Substitutions in a minibinder modelled against a Jeongeupia DUF2917 protein

The target was a DUF2917 domain-containing protein from Jeongeupia.

Target sequence: MLGELEHRRLVRGEVIRIHVSALTITSGFVWVTDDRGRDLLLTTGDRLPGGEWLVEALLPSRIHWTPRGWRVALRQALNRLRRPAAAGRWVIR

Starting binder sequence: NNDPEPEFGENSPERLRRLLRQIDLVYEYFSEKIAAETDPAARARLRARFARIMGQLRERLREALA

Computed backbone of the complex, before any changes:
Amino acid sequence: MLGELEHRRLVRGEVIRIHVSALTITSGFVWVTDDRGRDLLLTTGDRLPGGEWLVEALLPSRIHWTPRGWRVALRQALNRLRRPAAAGRWVIR
Amino acid sequence: NNDPEPEFGENSPERLRRLLRQIDLVYEYFSEKIAAETDPAARARLRARFARIMGQLRERLREALA
């Protein structure tokens, strides 16, 4: 498995919302909006740091990213369930 | 460690052609998107975003022509 990398092709006009630790545009031309409403235009080779991004393709495009969010959180939660609850007490937060 | 020297950006005709192509693509895309939008409030929001994006591209064009 190539770890946590995900890869997607977008058709012109397609919109996705993704939560990532890193995002790269491998081909095409996209309009990306951050959670503060800033607009970014990205093309081949451009990268974005972690965040929640709304990505809309102005041309057929390919992107890949390292996911961040529920899949990682779910995996961590499942790992916690494998640890037996030791007899010790936990401070609940 | 040597600081990287500033690369000659591509301030050549090739950079300018690429930028003009991007301007055309954005213009055509947003014109279609705005024309297809039937909700007046959503259409107004699209026009506002289009204006901001075109402003960014106009500034890049001025820089490329300077």
């Amino acid at each position: 498995m190539l770890g946590e990398l995900e890869h997607r092709r977008l058709v012109r006009g397609e919109v996705i919302r993704i939560h990532v630790s890193a995002l790269t545009i491998t081909s095409g031309f996209v309009w990306v909006t951050d959670d503060r409403g800033r607009d970014l235009l990205l093309t081949t080779g451009d990268r974005l740091p972690g965040g929640e991004w709304l990505v809309e393709a102005l041309l057929p495009s390919r992107i890949h990213w390292t996911p961040r969010g529920w899949r990682v959180a779910l995996r961590q939660a499942l790992n916690r369930l494998r640890r037996p609850a030791a007899a010790g007490r936990w401070v609940i937060r | 460690n040597n600081d990287p020297e500033p690369e000659f950006g591509e301030n050549s005709p090739e950079r300018l052609r690429r930028l003009l192509r991007q301007i055309d693509l954005v213009y055509e895309y947003f014109s279609e998107k705005i024309a297809a939008e039937t909700d007046p409030a959503a259409r107004a929001r699209l026009r506002a975003r289009f204006a901001r994006i075109m402003g960014q591209l106009r500034e890049r064009l001025r820089e490329a022509l300077a």

All structures and outcomes below were computed rather than measured, and remain plausible but untested predictions.

1. E7R replaced Glu7, a residue in the binder's N-terminal loop with no lasting target contact. The modelled interface improved, and the variant became the current lead. Arg7 formed a salt bridge with target Asp46 and a hydrogen bond to the backbone of target Thr44, although binder Arg49 stopped resting against target Thr33. Reversing the charge probably let the loop engage an acidic site that glutamate could not.

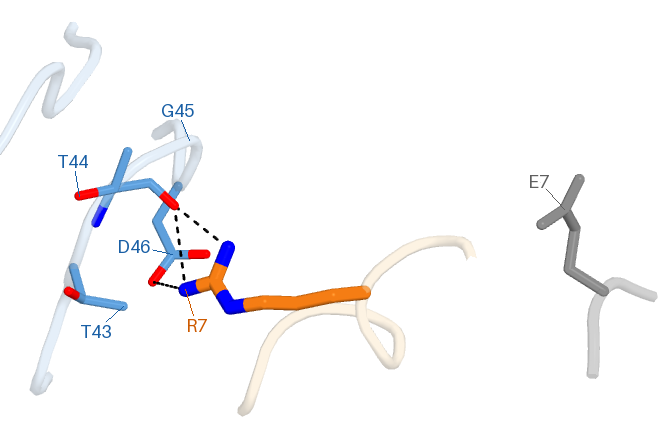
E7R near target Thr44 and Asp46, with the old binder laid onto the new pose; the old side chain is gray, the new one orange and target residues blue. These views use one predicted model apiece and draw its polar contacts as dashes; some don't hold up in repeat predictions, and the text doesn't count them.

2. Y29L+I53P altered both binder helices. Tyr29, in helix 1, had lain against target Arg12, Gly13 and Leu58 and hydrogen-bonded to target Glu56; Ile53, in helix 2, had covered target Trp31, Asp39 and Leu41. The variant ranked far lower than the current lead and could not be placed reliably. Leucine lacks tyrosine's ring and hydroxyl, and proline disrupts helices, so either substitution might have been responsible.

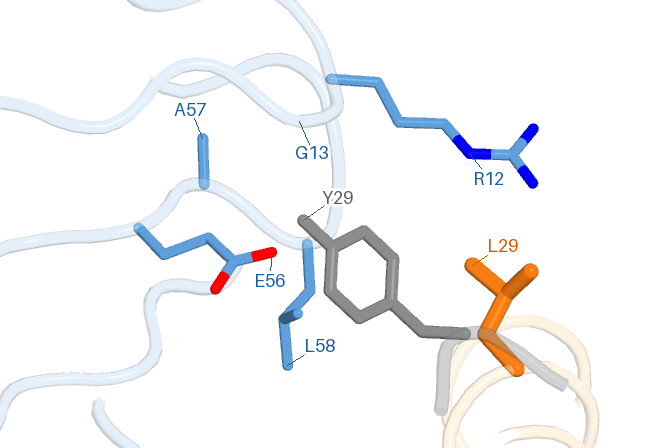
Y29L with target Arg12, Gly13, Glu56 and Leu58.

3. P4K+I53V changed loop residue Pro4, which had no regular partner, and shortened Ile53 over target Trp31, Asp39 and Leu41. The predicted effect was strongly negative, and the binding geometry became uncertain. Valine fills less space and favors helices less than isoleucine, but greater loop flexibility could also have contributed.

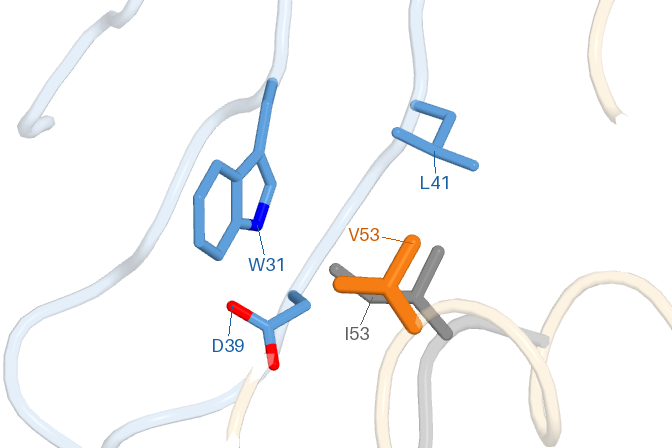
I53V with target Trp31, Asp39 and Leu41.

4. In N2G+L25I, loop residue Asn2 had only grazed target Leu40, whereas Leu25 in helix 1 had rested on target Phe29 and Leu59. This variant was far superior by the score and became the current lead. Gly2 made no persistent contact, Ile25 kept both partners, and binder Val26 lost its contact with target Leu41. The contacts did not explain the gain; a better fit of isoleucine or a freer terminus were both possible.

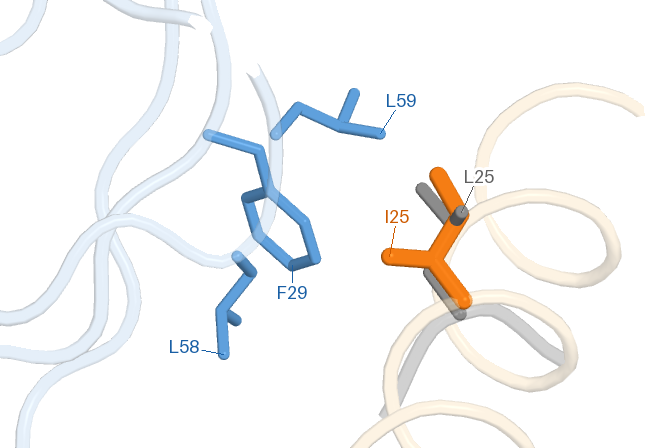
L25I with target Phe29, Leu58 and Leu59.

5. Q22L+R52G replaced Gln22, which lay against target Phe29 from helix 1, and Arg52, which formed a salt bridge with target Asp39 from helix 2. The modelled interface deteriorated sharply, leaving no dependable arrangement of the two chains. Glycine removed the charge and probably weakened the helix, although the loss of glutamine's amide could not be assessed separately.

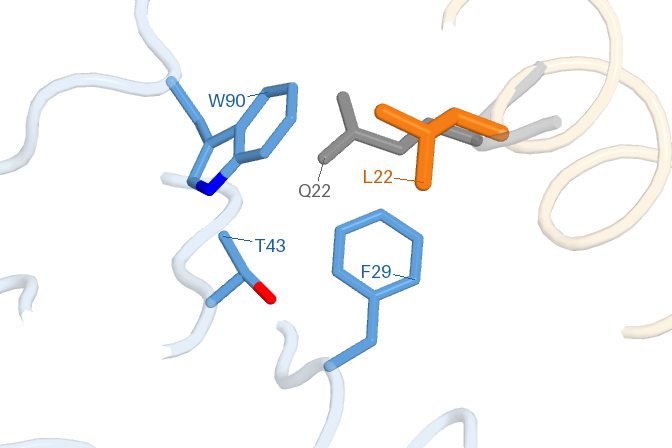
Q22L with target Phe29, Thr43 and Trp90.

6. F30E+R49E affected two helical residues that met target Trp31: Phe30, and Arg49, which also hydrogen-bonded to target Thr33 and paired with target Asp39. The pair was predicted to impair binding severely, and the model settled on no trustworthy complex. Two carboxylates were probably ill suited to an aromatic surface bordered by an aspartate.

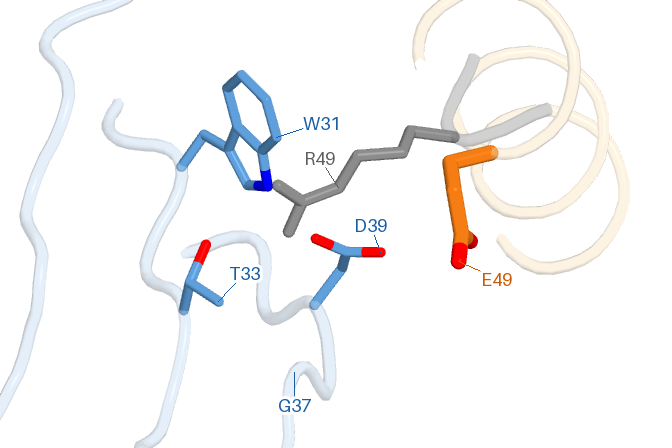
R49E with target Trp31, Thr33 and Asp39, the variant laid onto the earlier design's pose.

7. I53V+R60Y again shortened Ile53 over target Trp31, Asp39 and Leu41, and replaced Arg60, farther along helix 2, which had brushed target Leu41. The variant ranked much lower. Val53 no longer reached Trp31, and Tyr60 only skimmed target Leu40. The binder moved, bringing its Pro6 against target Leu48 and its Arg7 into a backbone hydrogen bond with target Arg47. Two poor results with Val53 suggested that valine was too small, though neither isolated it.

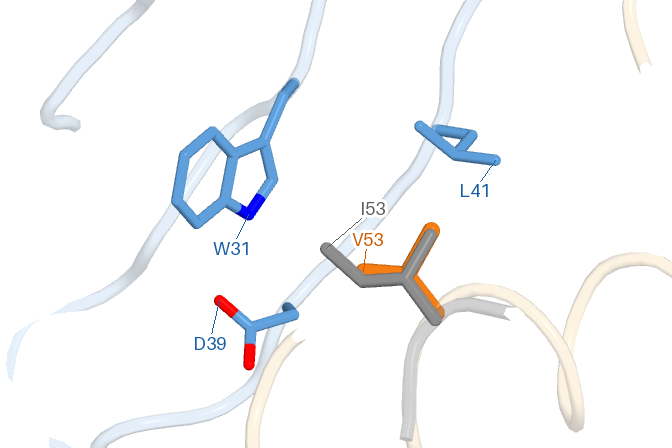
I53V with target Trp31, Asp39 and Leu41.

8. E28Y+L57A replaced Glu28 in helix 1, in marginal contact with target Arg12, and Leu57 in helix 2, which sat against target Leu41. The result was inferior by the score. Tyr28 found no stable partner, and Ala57 scarcely reached Leu41. Binder Val26 regained contact with that leucine, but the reduced nonpolar coverage from position 57 was a plausible cost.

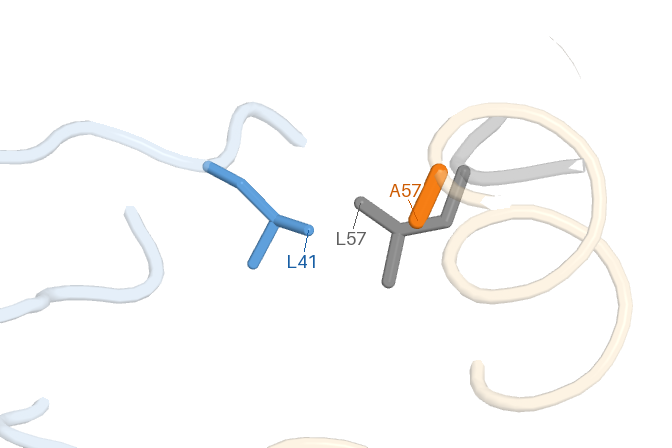
L57A with target Leu41.

9. E28D+E32K changed two helix 1 glutamates near target Arg12: Glu28 had touched it lightly, and Glu32 had formed a salt bridge with it. The predicted effect was markedly negative. Asp28 took over the salt bridge, Lys32 made no sustained contact, and binder Arg49 gained a hydrogen bond to the backbone of target Gly37. A positive charge near Arg12 was probably unfavorable, and the replacement bridge evidently did not compensate.

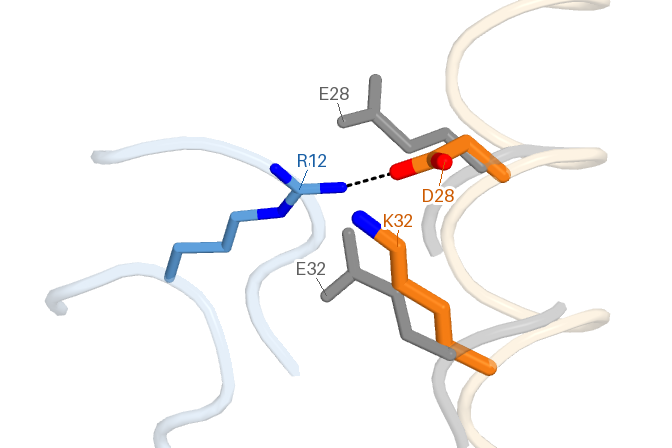
E28D and E32K with target Arg12.

10. D3A+L57Y replaced Asp3, a loop residue without a consistent partner, and enlarged Leu57, which contacted target Leu41. The variant ranked higher and was carried forward as the current lead. Tyr57 spanned target Phe29 and Leu41, while Ala3 grazed target Arg36. The binder repositioned, with its Glu5 forming a salt bridge to target Arg38 and its Pro6 resting on target Leu40 and Leu48. Broader aromatic coverage, the new loop contacts or both may have helped.

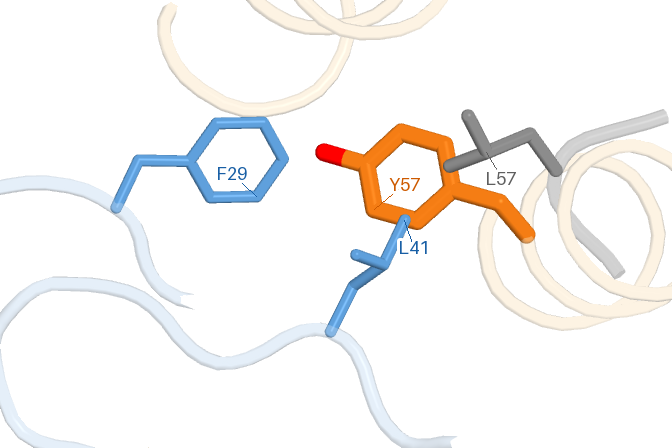
L57Y with target Phe29 and Leu41.

11. Q22M alone replaced Gln22, which in the current lead lay against target Phe29 and hydrogen-bonded to target Thr43. The modelled interface deteriorated. Met22 touched both residues but lost the hydrogen bond, and the binder moved, giving up the contacts of its Glu5 and Pro6. This position, between an aromatic ring and a hydroxyl, appeared to suit a polar tip better than a nonpolar one.

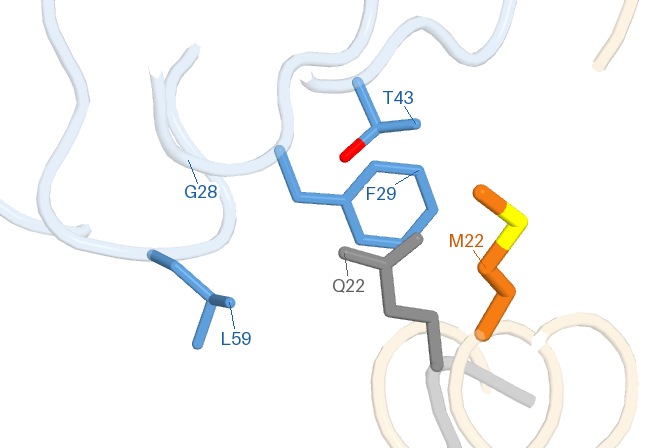
Q22M with target Phe29, Thr43 and Leu59.

12. R7F+Q22F removed Arg7, now backbone-bonded to target Arg47 and close to its like charge, and Gln22, the partner of target Phe29 and Thr43. These substitutions were predicted to impair binding greatly. Phe7 did not stay on the target, and Phe22 touched both of glutamine's partners without hydrogen bonding. The binder again moved and lost its Glu5 and Pro6 contacts. Any relief of charge repulsion was apparently outweighed by these losses.

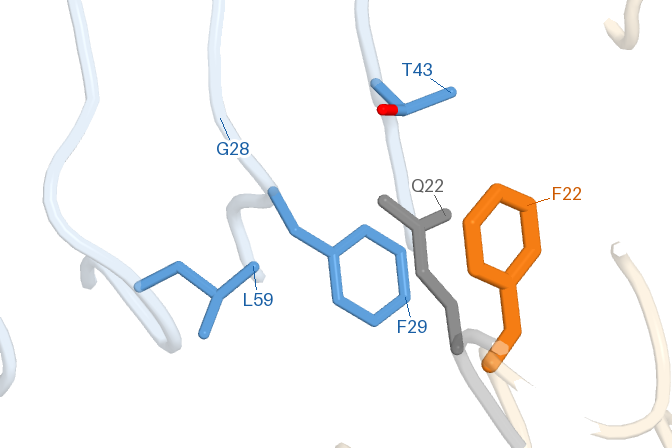
Q22F with target Phe29, Thr43 and Leu59.

13. E5D+F8V+R49K+Y57H shortened four side chains. In the loop, Glu5 had paired with target Arg38 and Phe8 had contacted target Leu42 and Asp46. In helix 2, Arg49 had engaged target Trp31, Thr33 and Asp39, and Tyr57 had covered target Phe29 and Leu41. The variant was far inferior by the score. Asp5 and Val8 disengaged, and binder Pro6 and Arg7 also lost contacts. Lys49 kept the salt bridge to Asp39 but not the bond to Thr33, and His57 retained only Leu41. The damage was probably cumulative.

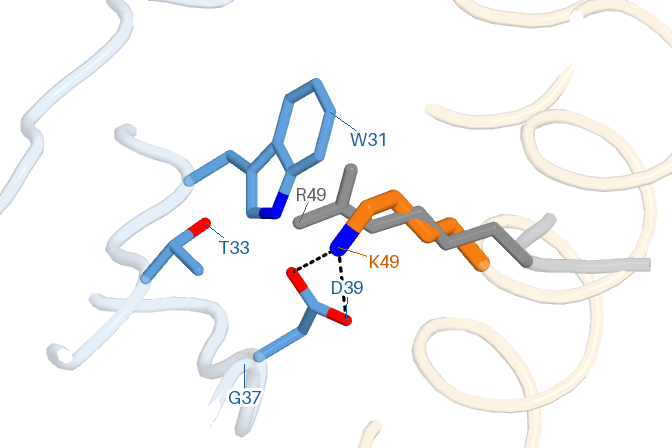
R49K with target Trp31, Thr33 and Asp39.

14. E5Y+R7Q+G9R+Q22W changed Glu5, paired with target Arg38; Arg7 and Gly9, whose backbones bonded to target Arg47 and Asp46, respectively; and Gln22, beside target Phe29 and Thr43. The modelled interface deteriorated substantially. In an altered orientation, Tyr5 hydrogen-bonded to target Asp34 and Arg38 and nestled among target Leu40, Leu48, Pro49 and Trp53, while Trp22 met target Phe29 and Leu59. However, Gln7, Arg9 and binder Phe8 came away from the target. Tyrosine's extensive contacts apparently could not offset the other changes.

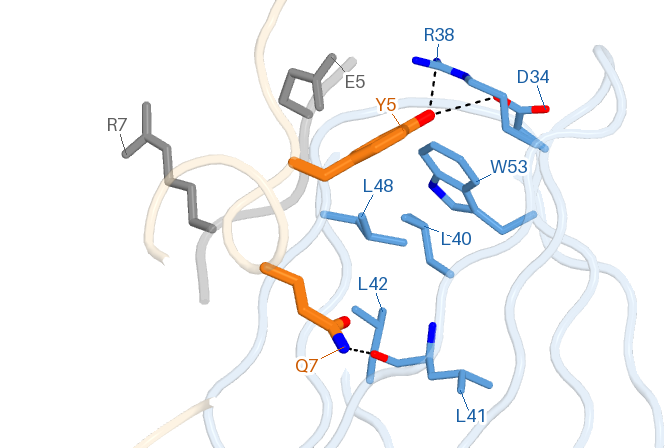
E5Y and R7Q with target Asp34, Arg38, Leu40, Leu48 and Trp53.

15. R18W+F30M replaced two helix 1 residues, Arg18 against target Thr43 and Phe30 against target Trp31. The variant ranked well below the current lead. Trp18 held no contact, whereas Met30 still met Trp31. Helix 1 gained contacts with target Leu58 and Leu59 as the binder moved, but binder Glu5 and Pro6 lost theirs. Methionine may have been a poorer partner for tryptophan than an aromatic ring, although its effect was not isolated.

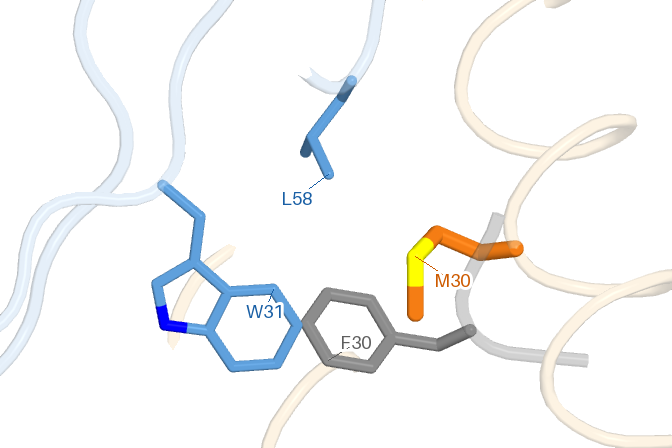
F30M with target Trp31 and Leu58.

16. F8P+E28D+A42R+A44R replaced loop residue Phe8, which rested on target Leu42 and Asp46, and three helical residues then lacking regular contacts. The predicted effect was positive, and the variant became the current lead. Pro8 and Arg44 had no lasting partners, while Asp28 and Arg42 merely brushed target Arg12 and Arg93, respectively. The binder resettled, losing its Glu5 and Pro6 contacts, but its Ala3 now lay against target Phe29 and Leu41 and formed a backbone hydrogen bond with the latter. Proline may have favored this loop path, although no single substitution could be credited.

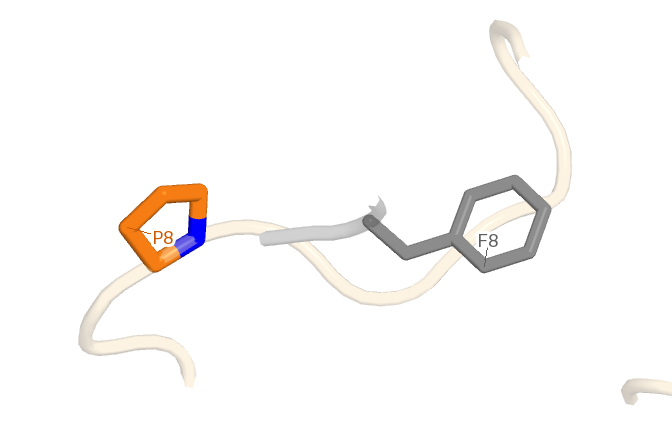
F8P, with the old binder laid onto the new pose and no target residue close enough to be drawn.

17. E5A+S31T+P40E+R49Q changed three residues that were not engaging the target, together with Arg49, which contacted target Trp31 and paired with target Asp39 but lay near the like charge of target Arg93. The ranking was essentially unchanged, and the current lead was retained. Gln49 touched Trp31 and Asp39 without a salt bridge, binder Ile53 regained Trp31, and the other new residues stayed clear. Losing an attraction and a repulsion together may have roughly balanced out.

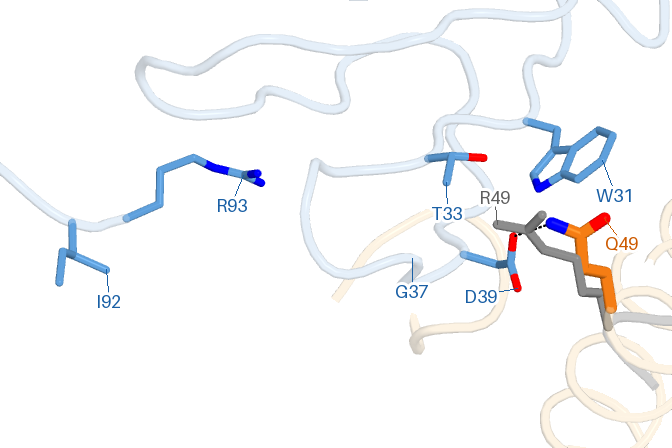
R49Q with target Trp31, Asp39 and Arg93.

18. I25F+E32D enlarged Ile25, seated on target Phe29 and Leu59, and shortened Glu32, the salt-bridge partner of target Arg12. The combination was predicted to impair binding considerably. Phe25 kept only Leu59, and Asp32 hardly reached Arg12. The displaced binder gained contacts, including a salt bridge from its Arg15 to target Asp46, but its Ala3 left target Phe29 and Leu41. Phenylalanine may have been too bulky and aspartate too short.

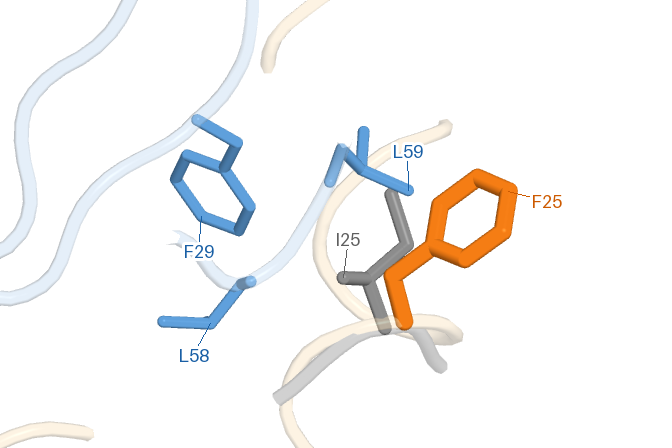
I25F with target Phe29, Leu58 and Leu59.

19. Q22M+I53F replaced Gln22, now contacting only target Phe29, and Ile53, against target Asp39 and Leu41. The variant ranked lower. Met22 added target Thr43, and Phe53 reached target Trp31, Leu40 and Leu41 but left Asp39. Binder Ile25 gained target Leu58, whereas binder Ala3 lost target Leu42 and binder Arg7 lost its salt bridge to target Asp46. Larger nonpolar side chains may have unsettled the loop; since Q22M had been unfavorable alone, the effect of Phe53 remained unclear.

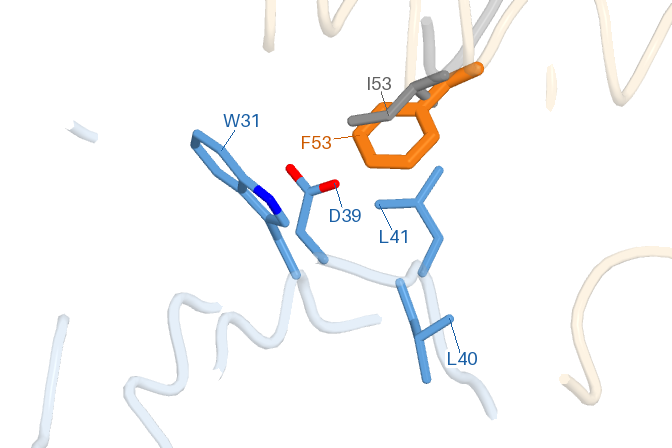
I53F with target Trp31, Asp39, Leu40 and Leu41.

The best design overall was variant 16, which carried N2G+D3A+E7R+F8P+L25I+E28D+A42R+A44R+L57Y. It ranked far higher than the starting binder, and its interface was predicted with confidence.

Final binder sequence: NGAPEPRPGENSPERLRRLLRQIDIVYDYFSEKIAAETDPARRRRLRARFARIMGQYRERLREALA

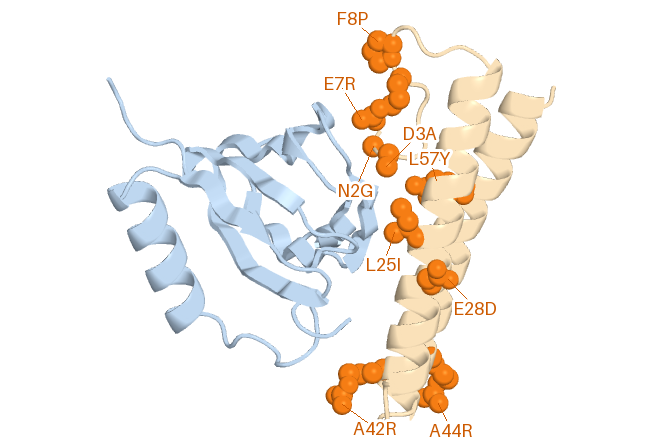
The final complex, with the target pale blue, the binder pale orange and side chains that differ from the start shown as orange spheres.

The predictions favored a binder that covered the target's exposed strand residues Phe29, Trp31 and Leu41, and neighboring Leu59, with closely fitted nonpolar side chains. On the binder, these were the branched aliphatics Ile25, Val26 and Ile53 and the aromatic Phe30, with polar Gln22 alongside. Binder Tyr29 supplied a ring against target Arg12, Gly13 and Leu58 and a hydroxyl for target Glu56. Tyr57 arrived in a favorable variant but was not among the final design's main contacts.

Around this patch, the model favored complementary charges: binder Glu32 for target Arg12, binder Lys33 for target Glu56, binder Arg7 for target Asp46 and binder Arg49 for target Asp39. Glutamine appeared tolerable at the last of these positions. In the loop, the small Ala3 lay close enough to bond through its backbone to target Leu41 and Asp46.

The predictions argued against nonpolar or aromatic replacements for binder Gln22, acidic residues facing target Trp31, a lysine or shortened acid at binder position 32, reduced bulk at binder positions 53 and 57, and proline or glycine within the contacting helices. Most of these preferences were inferred from combined substitutions; only the benefit of E7R and the cost of Q22M were seen in isolation.